The target is a Tudor domain-containing protein from Dreissena polymorpha.

Target sequence: MDVLRKKLKDAEEENVQLKEKLKKTEDEVKLVKNMKRKTDASDGNQKKNNSKGEFAVGQKVWALYTDEKSYPAKIIACNGESYKVMFFEDKIQHEVELNGLRPFGKQLD

Starting binder sequence: SSEAARIAAIAEIATEALSKALTAFQNGEISQDTANDVIAENIPLTRQVVENDPEKKAKFEAVYDAMADGELTTEEGMKGFLGVLS

Modelled complex:
């Protein structure tokens, strides 16, 4: 009984740490977007810049990797006609041409 | 047993994050980019939850591939991954 309670307690502590990290990320992103929304009037015109074939630093994308599959990534730099991204799952950085990038959600007009 | 508890905890975290993001997005409280961030952060968690459940893993891969191919809106993506976790 005591061994089982300790294992459950350890798992609950890991759960709390994961939950706090996720909640912190949610809160930070929400706070930043609320501030941007007040400045931007939240009309959703940001789609126009994506249709010009350009992506902004910080933007979430599906980035093509060397295995010819696309993975979730974030733009961290723009180098002329190519973009440097960092993949969410493993933090690997990779350079991708515009052809290898897609917006994260389906574009609606 | 301790792995099962960890998986259940991860599933609870991912479900809560995606559910809150979906509600906030539907209410106009967060942007599409913010909701996309929540999806991207929770894809690896959802993958861990389903890796030992072949039926849910197949559902995960279907939603994942549809999003990667640009076939789902952000709202549809959140709903899809919530369905995988349920």
């Amino acid at each position: 009984m005591d061994v089982l309670r300790k294992k459950l307690k350890d798992a609950e502590e890991e759960n709390v740490q994961l939950k706090e990290k996720l909640k912190k990320t949610e809160d930070e992103v929400k706070l930043v977007k609320n501030m941007k929304r007040k400045t931007d009037a939240s009309d959703g015109n940001q789609k126009k810049n994506n249709s010009k074939g350009e992506f902004a630093v910080g933007q979430k994308v599906w980035a093509l990797y060397t295995d010819e599959k696309s993975y979730p990534a974030k733009i961290i730099a723009c180098n002329g006609e190519s973009y440097k991204v960092m993949f969410f799952e493993d933090k690997i950085q990779h350079e991708v041409e515009l052809n290898g990038l897609r917006p994260f959600g389906k574009q609606l007009d | 047993s301790s792995e099962a508890a960890r998986i259940a905890a991860i599933a609870e975290i991912a479900t809560e994050a995606l559910s809150k993001a979906l509600t906030a997005f539907q209410n106009g409280e967060i942007s599409q980019d913010t909701a996309n961030d929540v999806i991207a952060e929770n894809i690896p968690l959802t993958r861990q939850v389903v890796e030992n459940d072949p039926e849910k893993k197949a559902k995960f891969e279907a939603v994942y591939d549809a999003m990667a191919d640009g076939e789902l809106t952000t709202e549809e993506g959140m709903k899809g991954f919530l369905g995988v976790l349920s």

All structures and binding effects described here are predicted by computation, not measured.

## Trial 1: position 64

The trial changes the binder's tyrosine 64 to histidine in helix 3, where the tyrosine rests against target Trp62 and Pro72. In silico, the variant is about level with the starting design, which remains the template. Histidine touches target Trp62 and Tyr71 in a shifted pose. The binder gains salt bridges to target Lys69 but loses contacts elsewhere, including a backbone hydrogen bond to Lys106, and these changes may cancel.

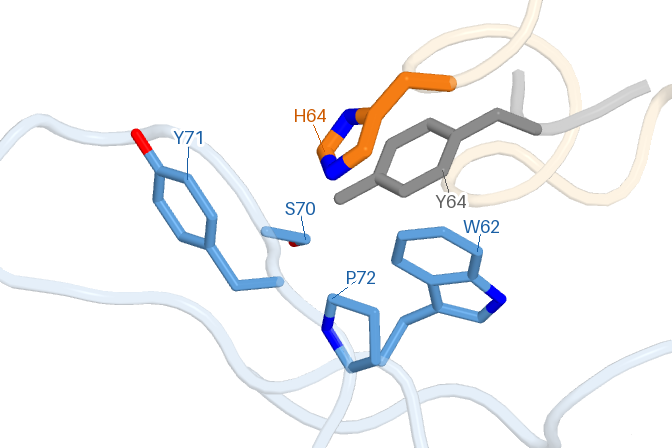
Tyrosine 64 (gray) to histidine (orange), with target Trp62, Ser70, Tyr71 and Pro72 in blue. These views use one predicted model apiece and draw its polar contacts as dashes; the discussion ignores those that don't recur across predictions.

## Trial 2: position 68

Binder alanine 68, also in helix 3, touches target Trp62. Changing alanine 68 to isoleucine outperforms the template in silico and is carried forward. The pose shifts, and isoleucine reaches target Ser70 as well as Trp62. A larger nonpolar side chain probably covers the tryptophan better, outweighing lost contacts with target Pro72 and Phe104.

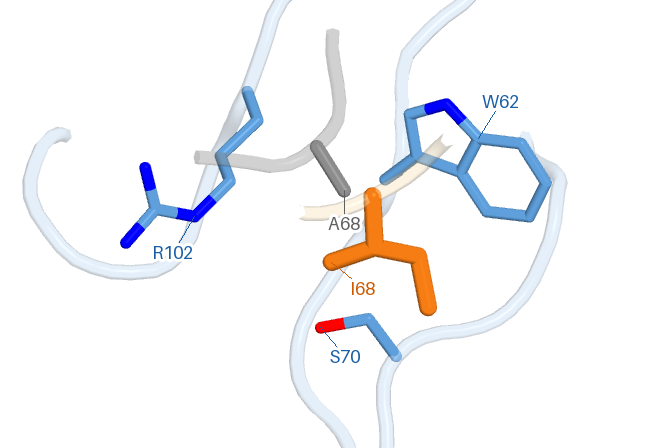
Alanine 68 to isoleucine, with target Trp62, Ser70 and Arg102.

## Trial 3: position 40

The replacement is alanine 40 to aspartate in binder helix 2, where the alanine lies against target Phe88 and Phe104. It underperforms by a wide margin in silico and is dropped. No reliable pose emerges. Burying a carboxylate against aromatic rings would be costly, and the site may have little room.

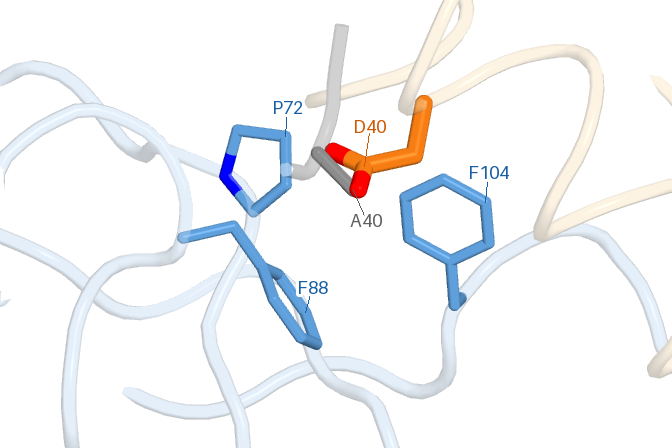
Alanine 40 to aspartate, with target Pro72, Phe88 and Phe104.

## Trial 4: position 40

At the same contact with target Phe88 and Phe104, the binder changes from alanine 40 to histidine. This variant greatly underperforms in silico, so alanine stays. Again the complex cannot be modelled with confidence. Both replacements are larger and more polar than alanine, suggesting a snug, nonpolar site, though size and polarity cannot be separated here.

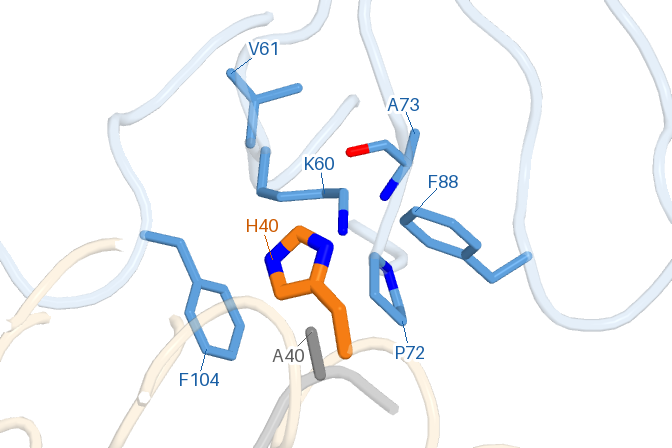
Alanine 40 to histidine, with target residues including Pro72, Phe88 and Phe104.

## Trial 5: position 64

In the current template, binder Tyr64 contacts target Trp62 and hydrogen-bonds to the backbone of Ser70. Tyrosine 64 to asparagine outperforms in silico and becomes the template. Asparagine keeps only the Trp62 contact, and the pose moves. The ring and its hydrogen bond appear dispensable, and a smaller residue may let the helix settle more comfortably.

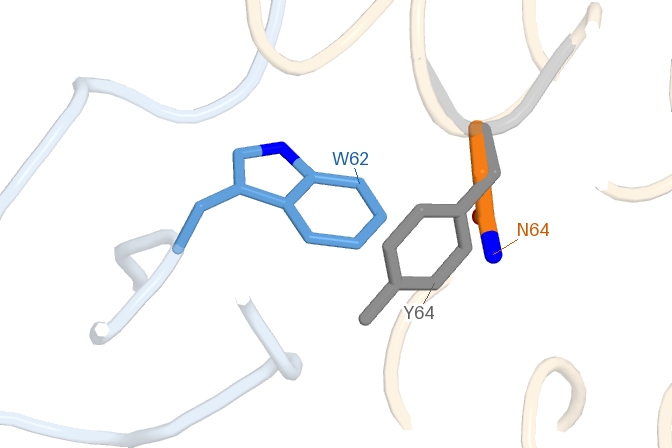
Tyrosine 64 to asparagine beside target Trp62, with the old binder laid onto the new pose.

## Trial 6: position 36

Next comes asparagine 36 to aspartate, at a binder helix 2 position that touches target Phe104. In silico the replacement outperforms the template, and it is kept. Aspartate contacts target Lys60 as well as Phe104, and its negative charge plausibly suits the lysine. The shifted pose also brings binder Glu16 against target Leu22 and forms a salt bridge from binder Lys20 to target Glu26.

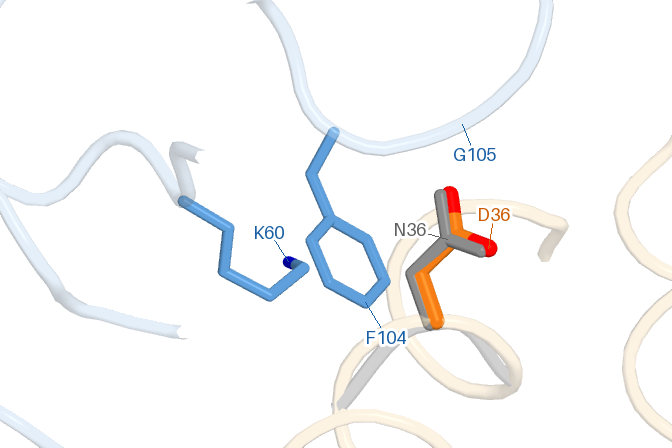
Asparagine 36 to aspartate, overlaid in the new pose with target Lys60, Phe104 and Gly105.

## Trial 7: position 2

Binder Ser2, at the start of helix 1, has no consistent contact with the target. Serine 2 to asparagine makes little difference in silico, and the template stands. Asparagine touches target Leu4, but the pose shifts and the binder's contacts with target Leu22 and Glu26 disappear, perhaps offsetting any gain.

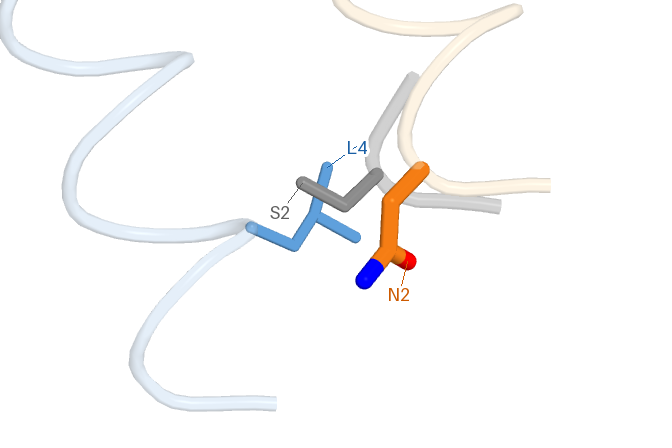
Serine 2 to asparagine, overlaid in the new pose with target Leu4.

## Trial 8: position 68

This trial changes isoleucine 68 to aspartate, where the binder meets target Trp62 and Ser70. The variant underperforms in silico and is set aside. Aspartate still touches Trp62 and makes a backbone hydrogen bond to target Arg102, but loses Ser70. As the earlier comparison with alanine suggests, this position seems to favor nonpolar bulk against the tryptophan.

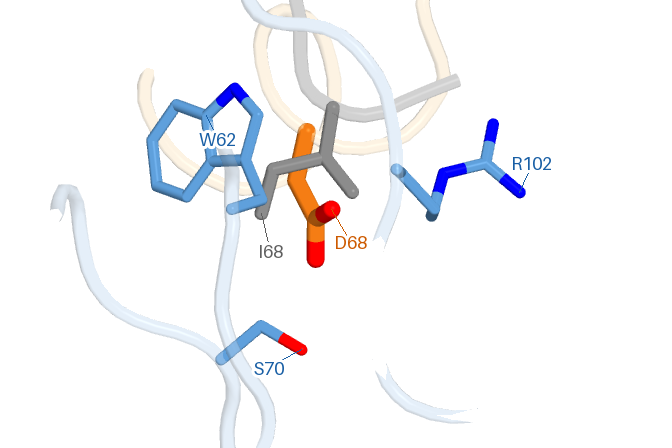
Isoleucine 68 to aspartate, with target Trp62, Ser70 and Arg102.

## Trial 9: position 64

Binder Asn64 sits against target Trp62. With the replacement of asparagine 64 to alanine, the design roughly matches the template in silico, so asparagine is retained. Alanine only grazes Trp62, and the shifted pose gives up the contacts with target Leu22 and Glu26. Asparagine's advantage over tyrosine therefore probably owes more to reduced bulk than to its amide.

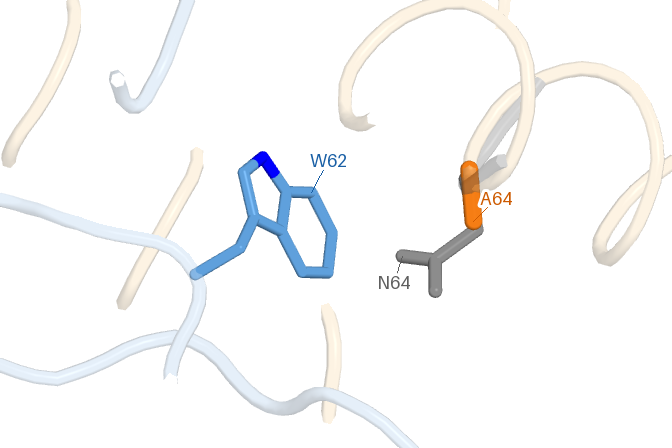
Asparagine 64 to alanine, overlaid in the new pose with target Trp62.

## Trial 10: position 29

The replacement is glutamate 29 to isoleucine, in a binder loop where the glutamate just brushes target Lys33. Performance in silico is essentially unchanged, as is the template. Isoleucine finds no lasting partner, and the contacts with target Leu22 and Glu26 again lapse as the pose moves. Neither side chain appears to contribute much.

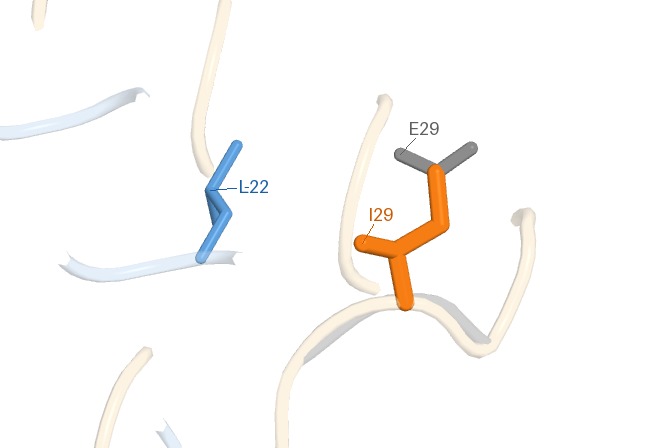
Glutamate 29 to isoleucine, overlaid in the new pose with target Leu22.

## Trial 11: position 2

The binder changes from serine 2 to threonine, at a position with no steady partner on the target. It underperforms in silico, and serine stays. Threonine makes no steady contact either. The shifted pose loses target Leu22 and Glu26, but so do variants that hold level, leaving this result unexplained by the contacts.

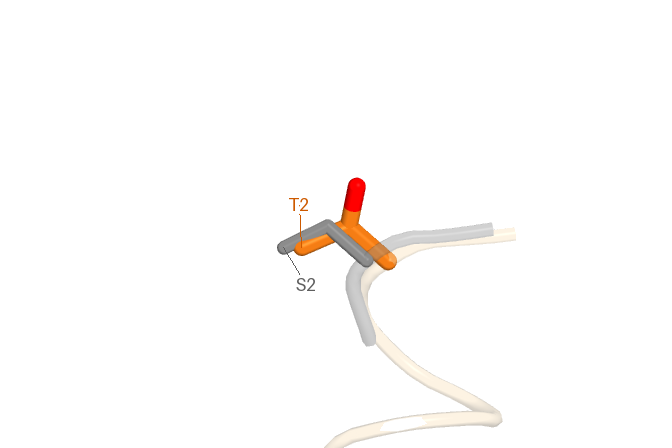
Serine 2 to threonine, overlaid in the new pose, with no target residue near enough to draw.

## Trial 12: position 39

In binder helix 2, Ile39 leans on target Phe104. Isoleucine 39 to leucine outperforms in silico, giving a new template. Leucine keeps that contact, while the pose adjusts to bring binder Thr73 against target Leu108. Salt bridges to target Glu26 and Arg102 are lost, along with a Tyr71 contact. Leucine's shape may fit the ring better, and it generally favors helices more than isoleucine does.

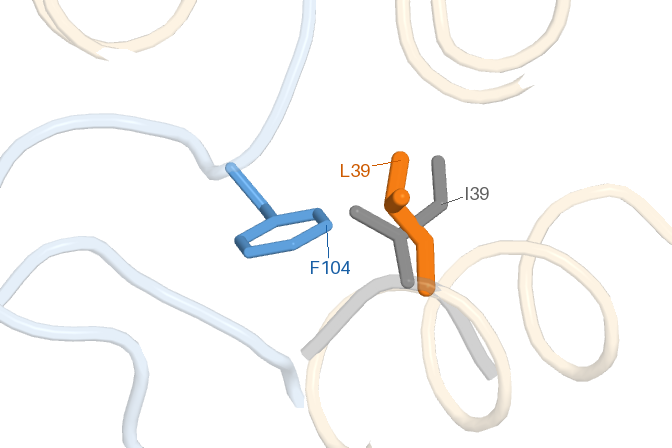
Isoleucine 39 to leucine, overlaid in the new pose with target Phe104.

## Trial 13: position 39

Leucine 39 to alanine shortens the binder side chain that meets target Phe104. In silico this underperforms the template and is discarded. Alanine still reaches the ring, but the pose shifts and binder Leu72 loses its backbone hydrogen bond to target Lys106. Since alanine also favors helices, leucine's larger nonpolar surface is the likely difference.

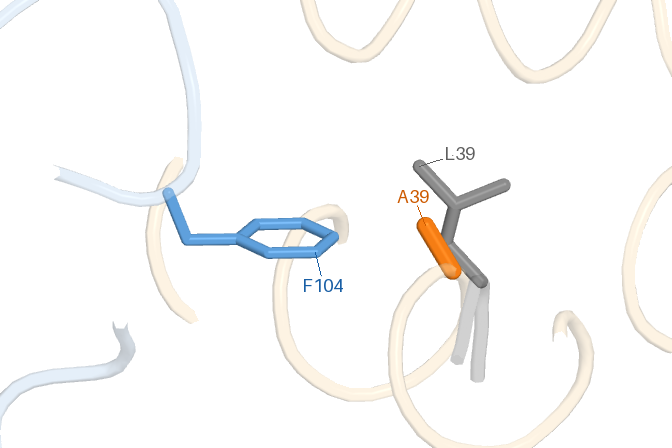
Leucine 39 to alanine, with target Phe104.

## Trial 14: position 44

Binder Pro44 in helix 2 rests against target Glu89. The replacement, proline 44 to aspartate, underperforms severely in silico, and proline remains. Aspartate keeps the contact but places its negative charge next to the glutamate's. Repulsion is the probable cause, although removing proline could also alter the helix's shape.

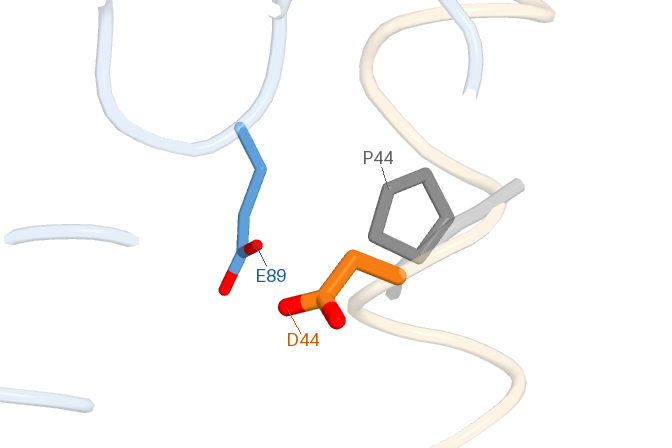
Proline 44 to aspartate, with target Glu89.

## Trial 15: position 39

The binder's contact with target Phe104 changes from leucine 39 to lysine. The result underperforms heavily in silico and is not kept. Lysine still touches the ring, but in the shifted pose binder Met67 leaves Phe104 and binder Asp37 loses its salt bridge to target Lys74. Binder Arg47 gains target Tyr71 and a salt bridge to Glu89, apparently too little to compensate for a charge at this nonpolar site.

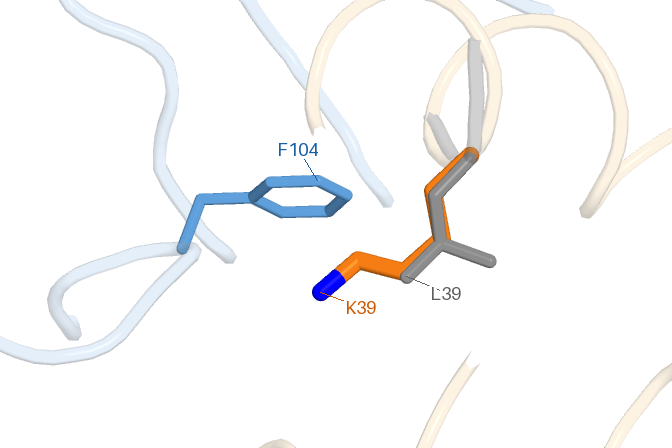
Leucine 39 to lysine, overlaid in the new pose with target Phe104.

## Trial 16: position 9

Binder Ala9 in helix 1 makes no regular contact with the target. Changing alanine 9 to glycine is about neutral in silico, leaving the template in place. Glycine has no steady partner either. The pose shifts and helix 1 gains target Glu14, Leu18 and Glu26, but any benefit may be offset by glycine's tendency to loosen helices.

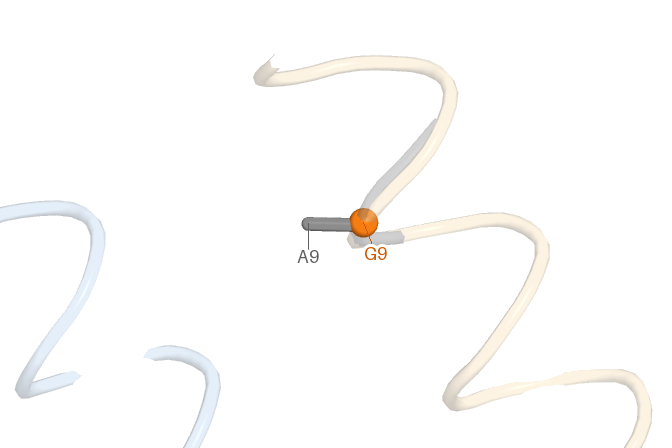
Alanine 9 to glycine, overlaid in the new pose, with no target residue near enough to draw.

## What the predictions favor

The best design is the template from trial 12, which carries Asp36, Leu39, Asn64 and Ile68. It far outperforms the starting design in silico, and its interface is predicted with confidence.

Final binder sequence: SSEAARIAAIAEIATEALSKALTAFQNGEISQDTADDVLAENIPLTRQVVENDPEKKAKFEAVNDAMIDGELTTEEGMKGFLGVLS

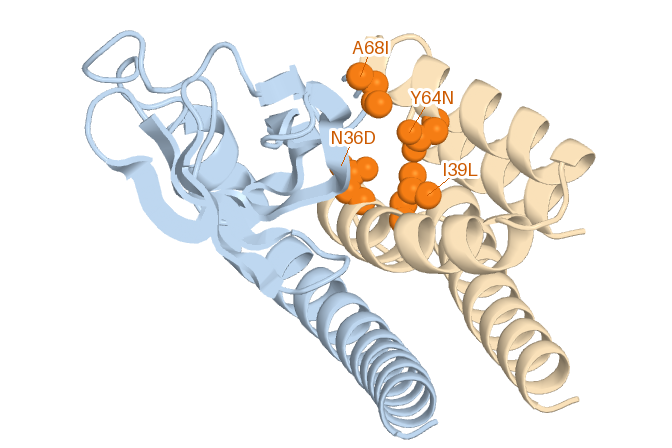
The final complex, with the target in pale blue, the binder in pale orange and the changed side chains as orange spheres.

The modelled interface centers on the target's Trp62, Phe88 and Phe104. Against this aromatic surface, the predictions favor a binder with small, nonpolar alanine at 40, leucine at 39, isoleucine at 68, and a compact residue such as asparagine or alanine at 64. Binder Ile43 and Met67 also cover Trp62 and Phe104, though neither is varied here.

Acidic side chains suit the neighboring lysines. Binder Asp36 touches target Lys60, while the untested Asp33 and Asp37 form salt bridges to it, and Asp37 also pairs with target Lys74. Binder Leu72 adds a backbone hydrogen bond to target Lys106.

The predictions argue most strongly against larger polar residues at binder position 40, lysine at 39, and aspartate at 44 beside target Glu89. Alanine at 39, aspartate at 68 and, for unclear reasons, threonine at 2 are also disfavored. Other replacements at peripheral positions 2, 9 and 29 offer no clear gain, and contacts with the target's long helix come and go without tracking the outcome.